Engineer: The target is a DUF3247 domain-containing protein from Xanthomonadaceae: MQGSHQETRMSQQPPTLVTSRDAVAKIEHWITLLDDEAIVRVTRDSDVVEGVVAVRPTIEAFRNDAGEEGHNALLRLDAVEPRQTPQYVWLSDVRDIERLGTD

The starting nanobody, numbered sequentially along its chain, is: EVQLVESGGGTVQPGGSLRLSCEVSGTSLSKTSQGWDRQAPGKQRELVATILLNGTLLYADSVKGRFAISRDKDKNTVYLEMNNLKPEDTAVYYCDVYRIDKPTNTLTESWGQGTQVTVSS

Predicted starting complex, target first:
Amino acid sequence: MQGSHQETRMSQQPPTLVTSRDAVAKIEHWITLLDDEAIVRVTRDSDVVEGVVAVRPTIEAFRNDAGEEGHNALLRLDAVEPRQTPQYVWLSDVRDIERLGTD
Amino acid sequence: EVQLVESGGGTVQPGGSLRLSCEVSGTSLSKTSQGWDRQAPGKQRELVATILLNGTLLYADSVKGRFAISRDKDKNTVYLEMNNLKPEDTAVYYCDVYRIDKPTNTLTESWGQGTQVTVSS
């Protein structure tokens, strides 16, 4: 049996390294809406996803291949329907979050 | 109204130290996240250090181990201790706070006038 270290690293690679104060503050703002078990609708540029917040996300540091560091936060949304796979959303991609309720 | 007043800037030689202060009025530090940005001539403003709402400290990679952000809630003052200063740290340093207006869920920024830090021999 062989675990893959590469799969873990690939799932943790953000699309954007956030380096400005205002962008970090916006991500922090989104996090205040993302209590465990909250049911949310998350709007991105090209789509809308809905689900249950698995755990409140945290801002983490990430480094790209060029050695540059930035920040982001990864949101996991569990499906409301059984047997659906969870959705992952990088908070740098979010335009809006609407709370729909609590599961 | 929220007001922020930075002080403590100046000119130092490489390897020197400075401590910046930011006195905040019109809001409590406990209701905000606080930070320091800087802007060098011809460059975009960049994050230097932040105290998040949950108390977590963030630093730009370029200042880690050299700068320390802190606050004194009784004096409603935010500090940036800068050690081992380098010419590339030359910039105007701005203190800022972000707060969330709970009824409207609106993020509001306030910032000060800035204080000049110059590192040159």

Analyst: All structures and outcomes here are computed, not measured.

Engineer: What does N105->Y do? In the binder's CDR3, N105 hydrogen-bonds to target H29.

Analyst: The modelled interface deteriorates sharply. Tyrosine rests against target H29 and L33 but loses the hydrogen bonding, which ring contact apparently cannot replace.

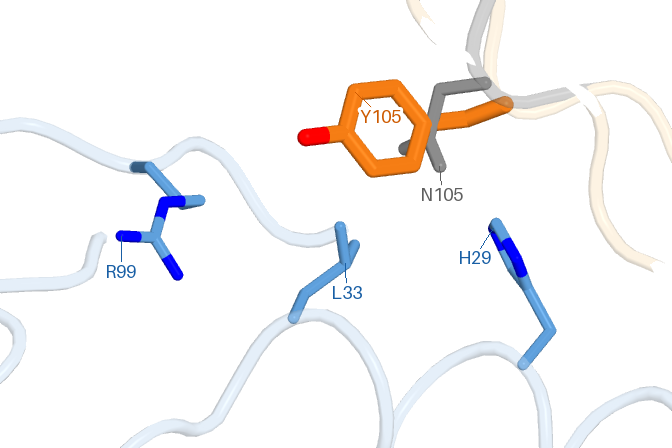
N105->Y near target H29, L33 and R99, with the old side chain gray, the new one orange and target residues blue. The close-ups each come from a single predicted structure, whose polar contacts are dashed; a bond that most other predictions lack is treated as absent in the text.

Engineer: What about Y98->W with K102->L, both in CDR3? Y98 lies against target R21, D22 and A25; K102 has no stable contact.

Analyst: The pair is predicted to be severely damaging, and the binder cannot be placed reliably. Tryptophan may be too bulky, but either mutation could be responsible.

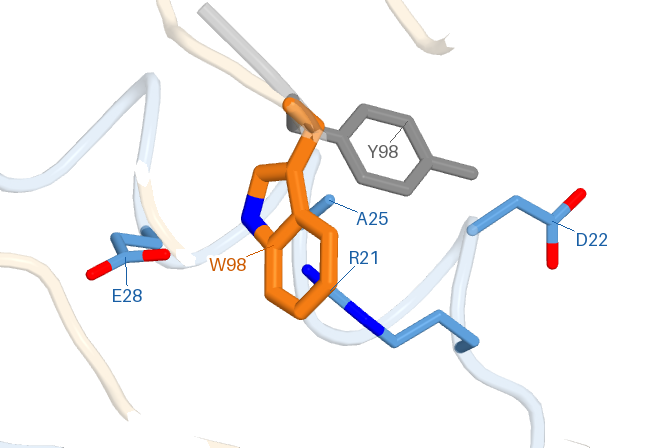
Y98->W overlaid on the template's pose, near target R21, D22, A25 and E28.

Engineer: Binder D96, in CDR3, forms a salt bridge with target R21. What happens with D96->T?

Analyst: The modelled interface deteriorates. Threonine hydrogen-bonds to R21, but a neutral hydroxyl is probably a poorer partner for arginine than a carboxylate.

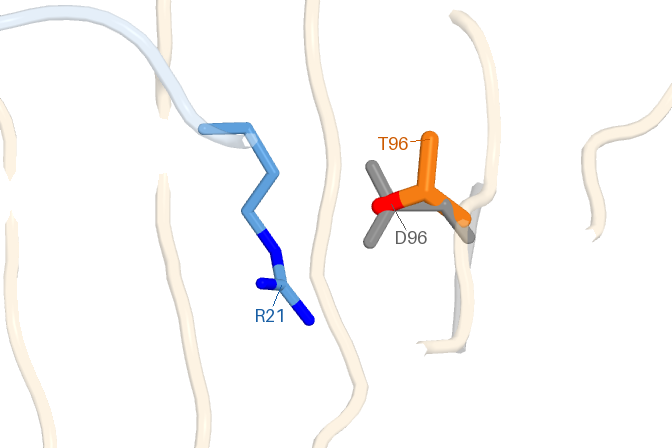
D96->T beside target R21.

Engineer: Take G35->L in CDR1 with L53->V in CDR2. G35 grazes target R21, while L53 touches target E28 and hydrogen-bonds to it through the backbone.

Analyst: This design is predicted to be highly damaging, with no dependable binding arrangement. Leucine may crowd R21, or valine may fit poorly beside E28; their effects cannot be separated.

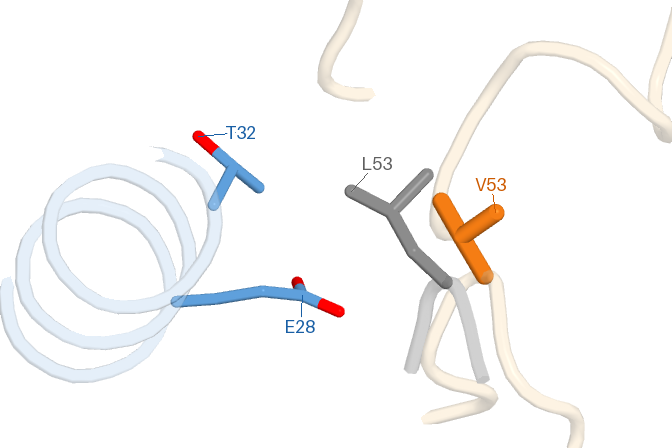
L53->V overlaid on the template's pose, near target E28 and T32.

Engineer: And D96->S with Y98->N, changing the salt bridge to target R21 and the ring beside R21, D22 and A25?

Analyst: The modelled interface deteriorates greatly. Both replacements only skim the target. R21 loses its hydrogen bonds with binder S33, instead forming a salt bridge with binder D37 and bonding to the backbone at W36 and A49. That suggests the arginine shifts into a less favorable arrangement.

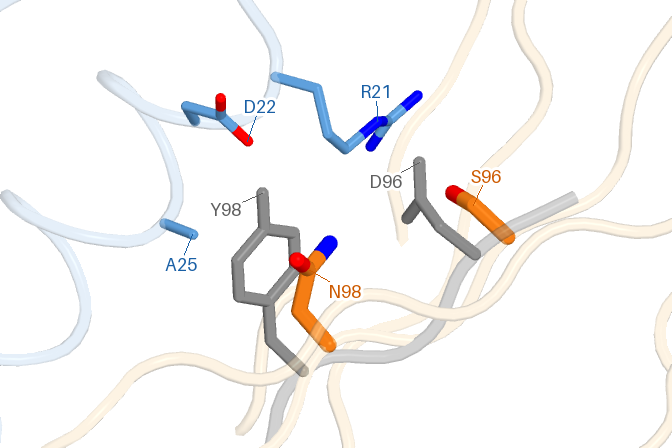
Y98->N and D96->S near target R21, D22 and A25.

Engineer: How does D96->G fare, removing the side chain that pairs with target R21?

Analyst: It is predicted to be very damaging, leaving the binder's position uncertain. Glycine offers no side-chain charge or hydrogen bond, and may also loosen the base of CDR3.

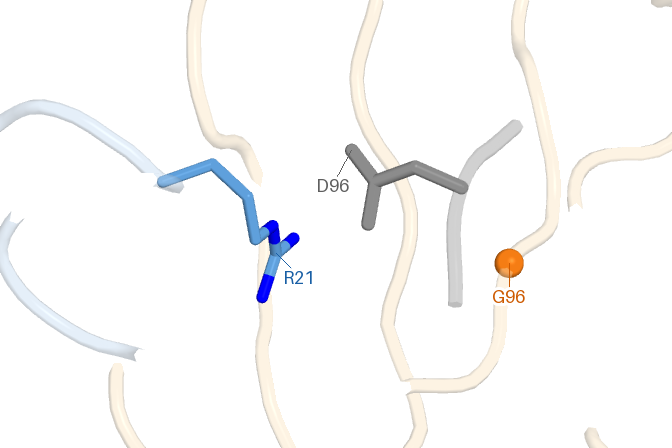
D96->G beside target R21.

Engineer: In CDR2, T50 sits against target R21. What does T50->V do?

Analyst: The modelled interface improves, and this design becomes the template. Valine keeps the same contact. It swaps a hydroxyl for a methyl at nearly equal size, which plausibly suits the arginine's hydrocarbon stem.

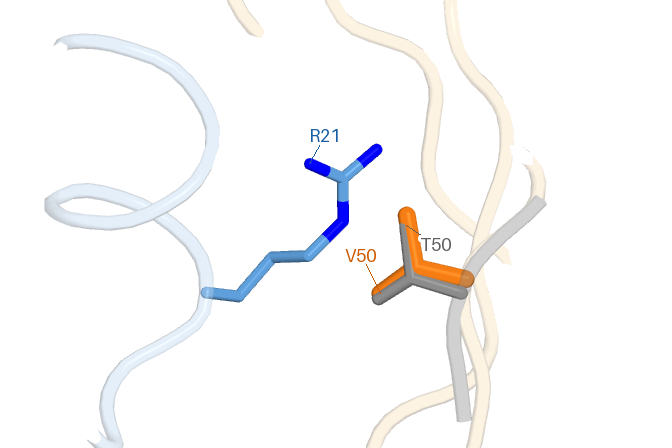
T50->V beside target R21.

Engineer: What about I100->F? This CDR3 isoleucine touches target H29 and T32.

Analyst: The mutation is predicted to be advantageous and joins T50->V in the template. Phenylalanine keeps those contacts and reaches target E28. Its broad ring probably covers the helix better, although binder L53 and D61 lose close contact with target E28 and E69, respectively.

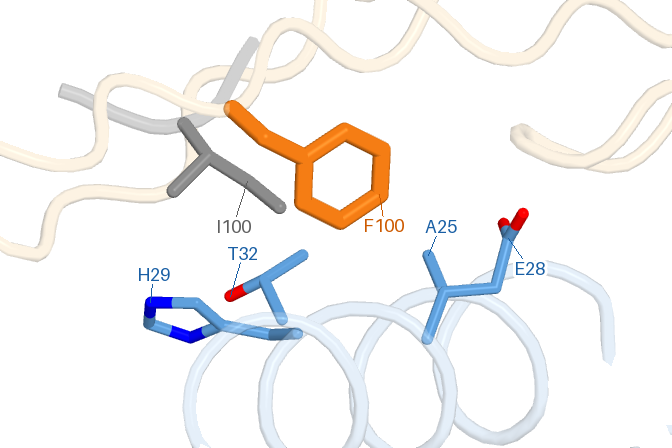
I100->F near target A25, E28, H29 and T32.

Engineer: K31, in CDR1, has no consistent target contact. Does K31->I matter?

Analyst: It is predicted to be tolerated, with essentially no change, so the template stays. Isoleucine makes no consistent contact either, which probably explains the indifference.

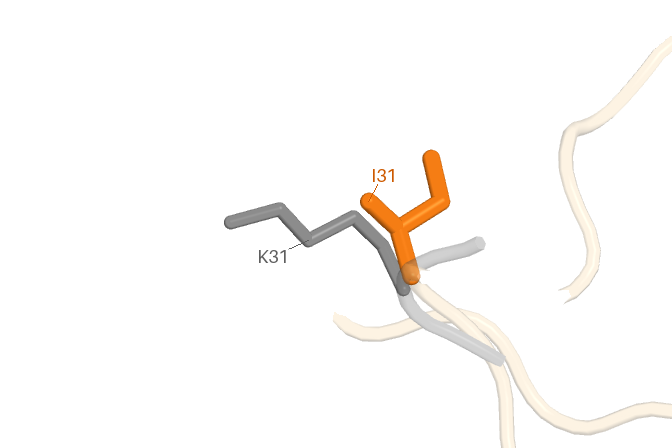
K31->I, with no target residue close enough to draw.

Engineer: Consider F100->N with N105->Y. F100 covers target E28, H29 and T32; N105 now hydrogen-bonds to H29 and touches L33.

Analyst: The modelled interface deteriorates markedly. N100 only brushes H29 and T32, Y105 keeps just the L33 contact, and binder D61 loses its salt bridge with target R63. N105->Y was already damaging alone, so the share due to losing the phenylalanine is unclear.

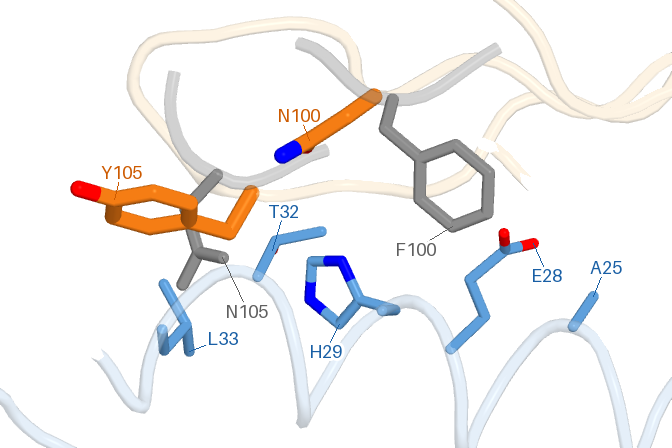
N105->Y and F100->N near target A25, E28, H29, T32 and L33.

Engineer: What of T56->E, at a CDR2 position with no lasting target contact?

Analyst: Heavy damage is predicted. Glutamate makes no lasting contact either, and binder N105 slips off target L33. The contacts do not explain so large an effect.

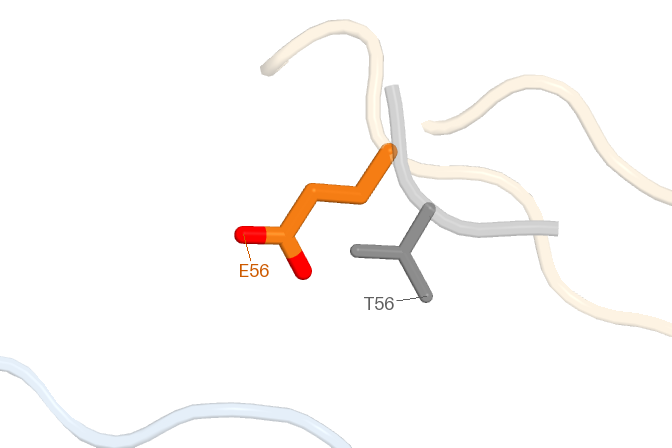
T56->E, with no target residue close enough to draw.

Engineer: Suppose G35->Q comes with Y59->E. G35 is just within reach of target R21, and Y59, in CDR2, of target E69 and H71.

Analyst: Together they are predicted to be strongly damaging, and no reliable complex emerges. Glutamine might crowd R21, or the new glutamate might repel E69; neither is tested alone.

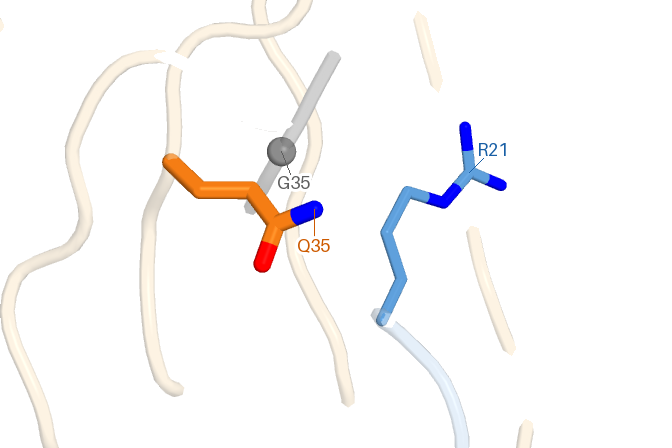
G35->Q beside target R21.

Engineer: How about S28->T in CDR1 with K102->P? S28 has no regular contact, and K102 now grazes target T32 and D35.

Analyst: The modelled interface improves, and both mutations enter the template. T28 remains uninvolved, while P102 settles against T32. Binder N105 gains a hydrogen bond to the target's D96 and leaves L33. Proline may steady the CDR3 loop, though this design cannot assign the credit.

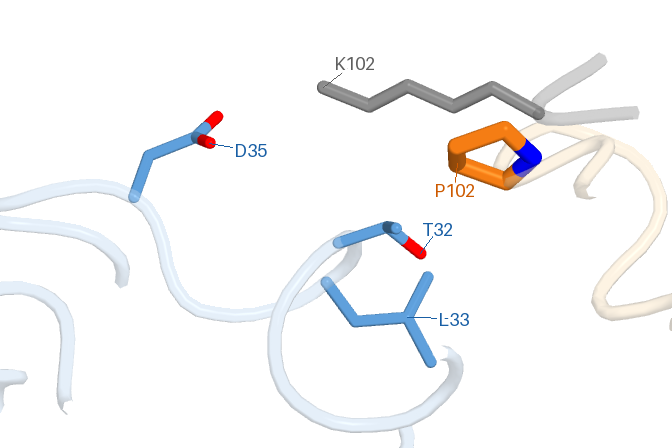
K102->P near target T32, L33 and D35.

Engineer: Binder V50 rests against target R21. What follows from V50->W?

Analyst: A steep deterioration of the modelled interface. Tryptophan still touches R21, but binder S33 loses its backbone hydrogen bond there, and D61 its salt bridge with target R63. Binder Y98 gains a hydrogen bond to target D22, while binder E109 comes near that like charge. The large ring probably forces the partners to shift.

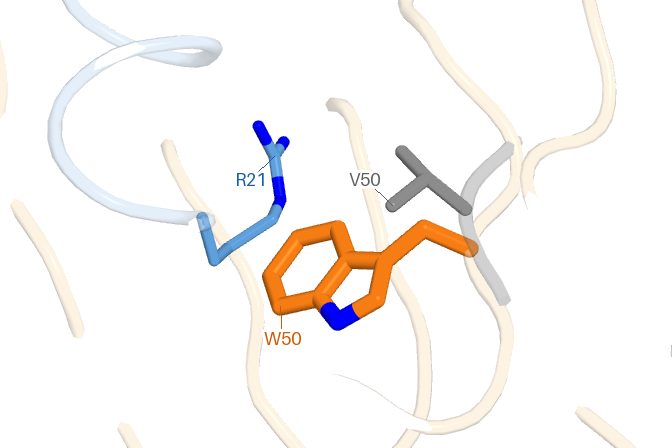
V50->W beside target R21.

Engineer: And Y98->G with T106->N in CDR3? Y98 now contacts target R21 and A25; T106 lightly touches target H29.

Analyst: The combination is predicted to be severely damaging, with no trustworthy placement. Deleting the ring likely leaves a gap beside R21, although T106->N may contribute.

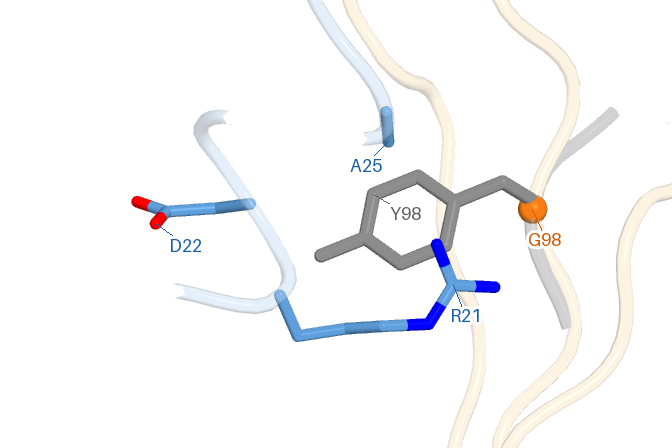
Y98->G overlaid on the template's pose, near target R21, D22 and A25.

Engineer: What happens with L52->M and F100->E? L52, in CDR2, touches target E28 and I59; F100 spans target E28, H29 and T32.

Analyst: The modelled interface deteriorates substantially. Methionine keeps leucine's contacts, but E100 engages only H29, with a hydrogen bond. Binder P102 leaves T32, and N105 loses its bonds to target H29 and D96. An acid near target E28 is the likelier cause, though it is not isolated.

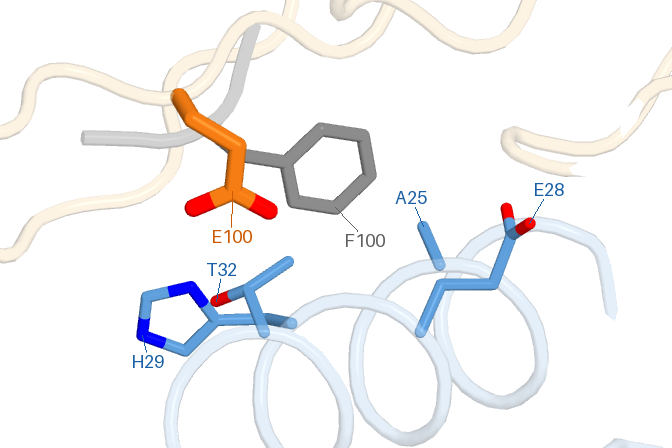
F100->E near target A25, E28, H29 and T32.

Engineer: Take S33->Y with T106->Q. In CDR1, S33 hydrogen-bonds to target R21 and E28, while T106 skims target H29.

Analyst: This is predicted to be highly damaging, and the binding arrangement becomes uncertain. Tyrosine probably cannot fit where serine makes its bonds, but T106->Q could share the blame.

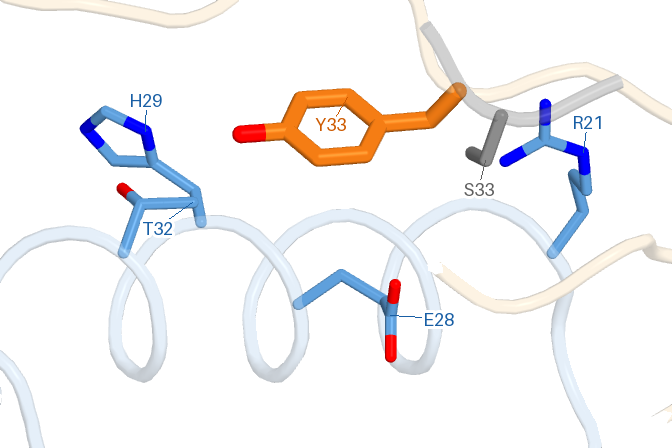
S33->Y near target R21, E28, H29 and T32.

Engineer: What does D96->P do in place of the binder's salt bridge to target R21?

Analyst: The modelled interface deteriorates sharply. A backbone hydrogen bond to R21 replaces the charge pair. Binder L53 and Y98 regain contact with target E28 and D22, but F100 leaves E28 and T32, and P102 leaves T32. Proline likely distorts CDR3 as well as removing the charge.

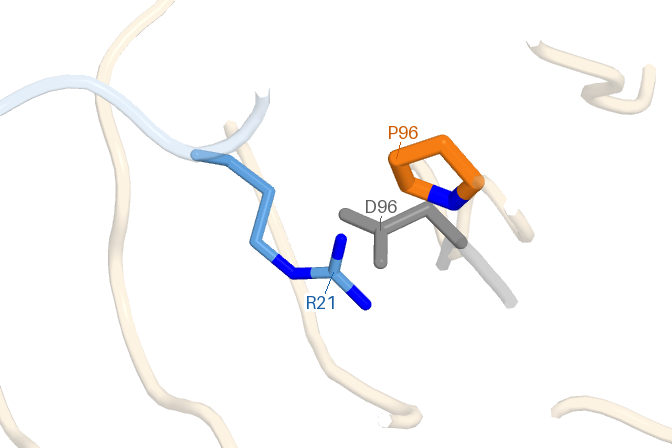
D96->P beside target R21.

Engineer: And Y98->Q alone, replacing the ring against target R21 and A25?

Analyst: It is predicted to be very damaging, with no credible placement of the binder. A flexible polar side chain apparently cannot reproduce tyrosine's flat surface and fit.

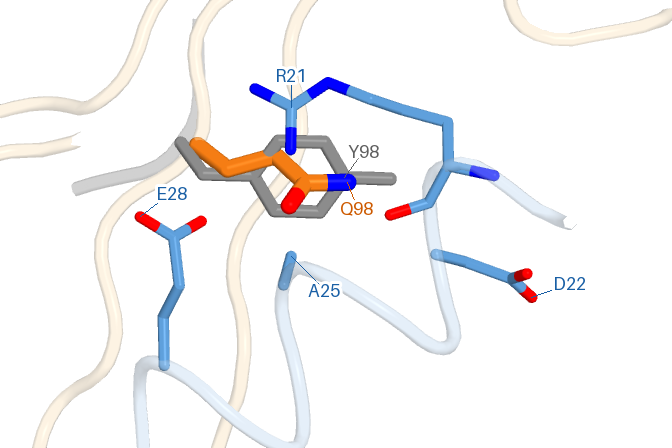
Y98->Q overlaid on the template's pose, near target R21, D22, A25 and E28.

Engineer: Which design comes out best overall?

Analyst: The template carrying S28->T, T50->V, I100->F and K102->P. Its modelled interface is confident and greatly improved over the start: EVQLVESGGGTVQPGGSLRLSCEVSGTTLSKTSQGWDRQAPGKQRELVAVILLNGTLLYADSVKGRFAISRDKDKNTVYLEMNNLKPEDTAVYYCDVYRFDPPTNTLTESWGQGTQVTVSS

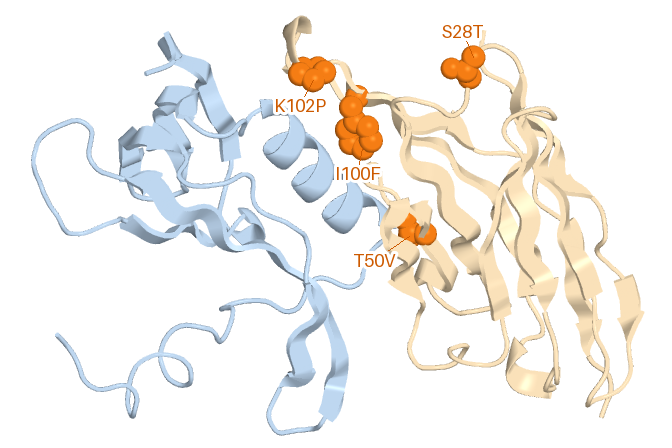
The final complex, with the target pale blue, the binder pale orange and side chains that differ from the start as orange spheres.

Engineer: So what does this target want from a binder?

Analyst: The predictions favor a close fit around target R21: aspartate at binder position 96 for the salt bridge, tyrosine at 98, compact hydrophobic valine at 50, and the hydrogen-bonding serine at 33. Further along the target helix, they favor phenylalanine at 100 across E28, H29 and T32, and asparagine at 105 bonding to H29. Proline at 102 fits against T32, though its benefit appears only together with S28->T.

The best model also keeps binder L52 and L53 beside target E28, and salt bridges from binder D61 and K64 to target R63 and E69.

The predictions argue against removing the charge at 96, replacing Y98, adding bulk at 50, or placing tyrosine at 105 or glutamate at 56. Larger residues at 33 or 35 and polar ones at 100 also look unfavorable, but that evidence comes only from paired mutations.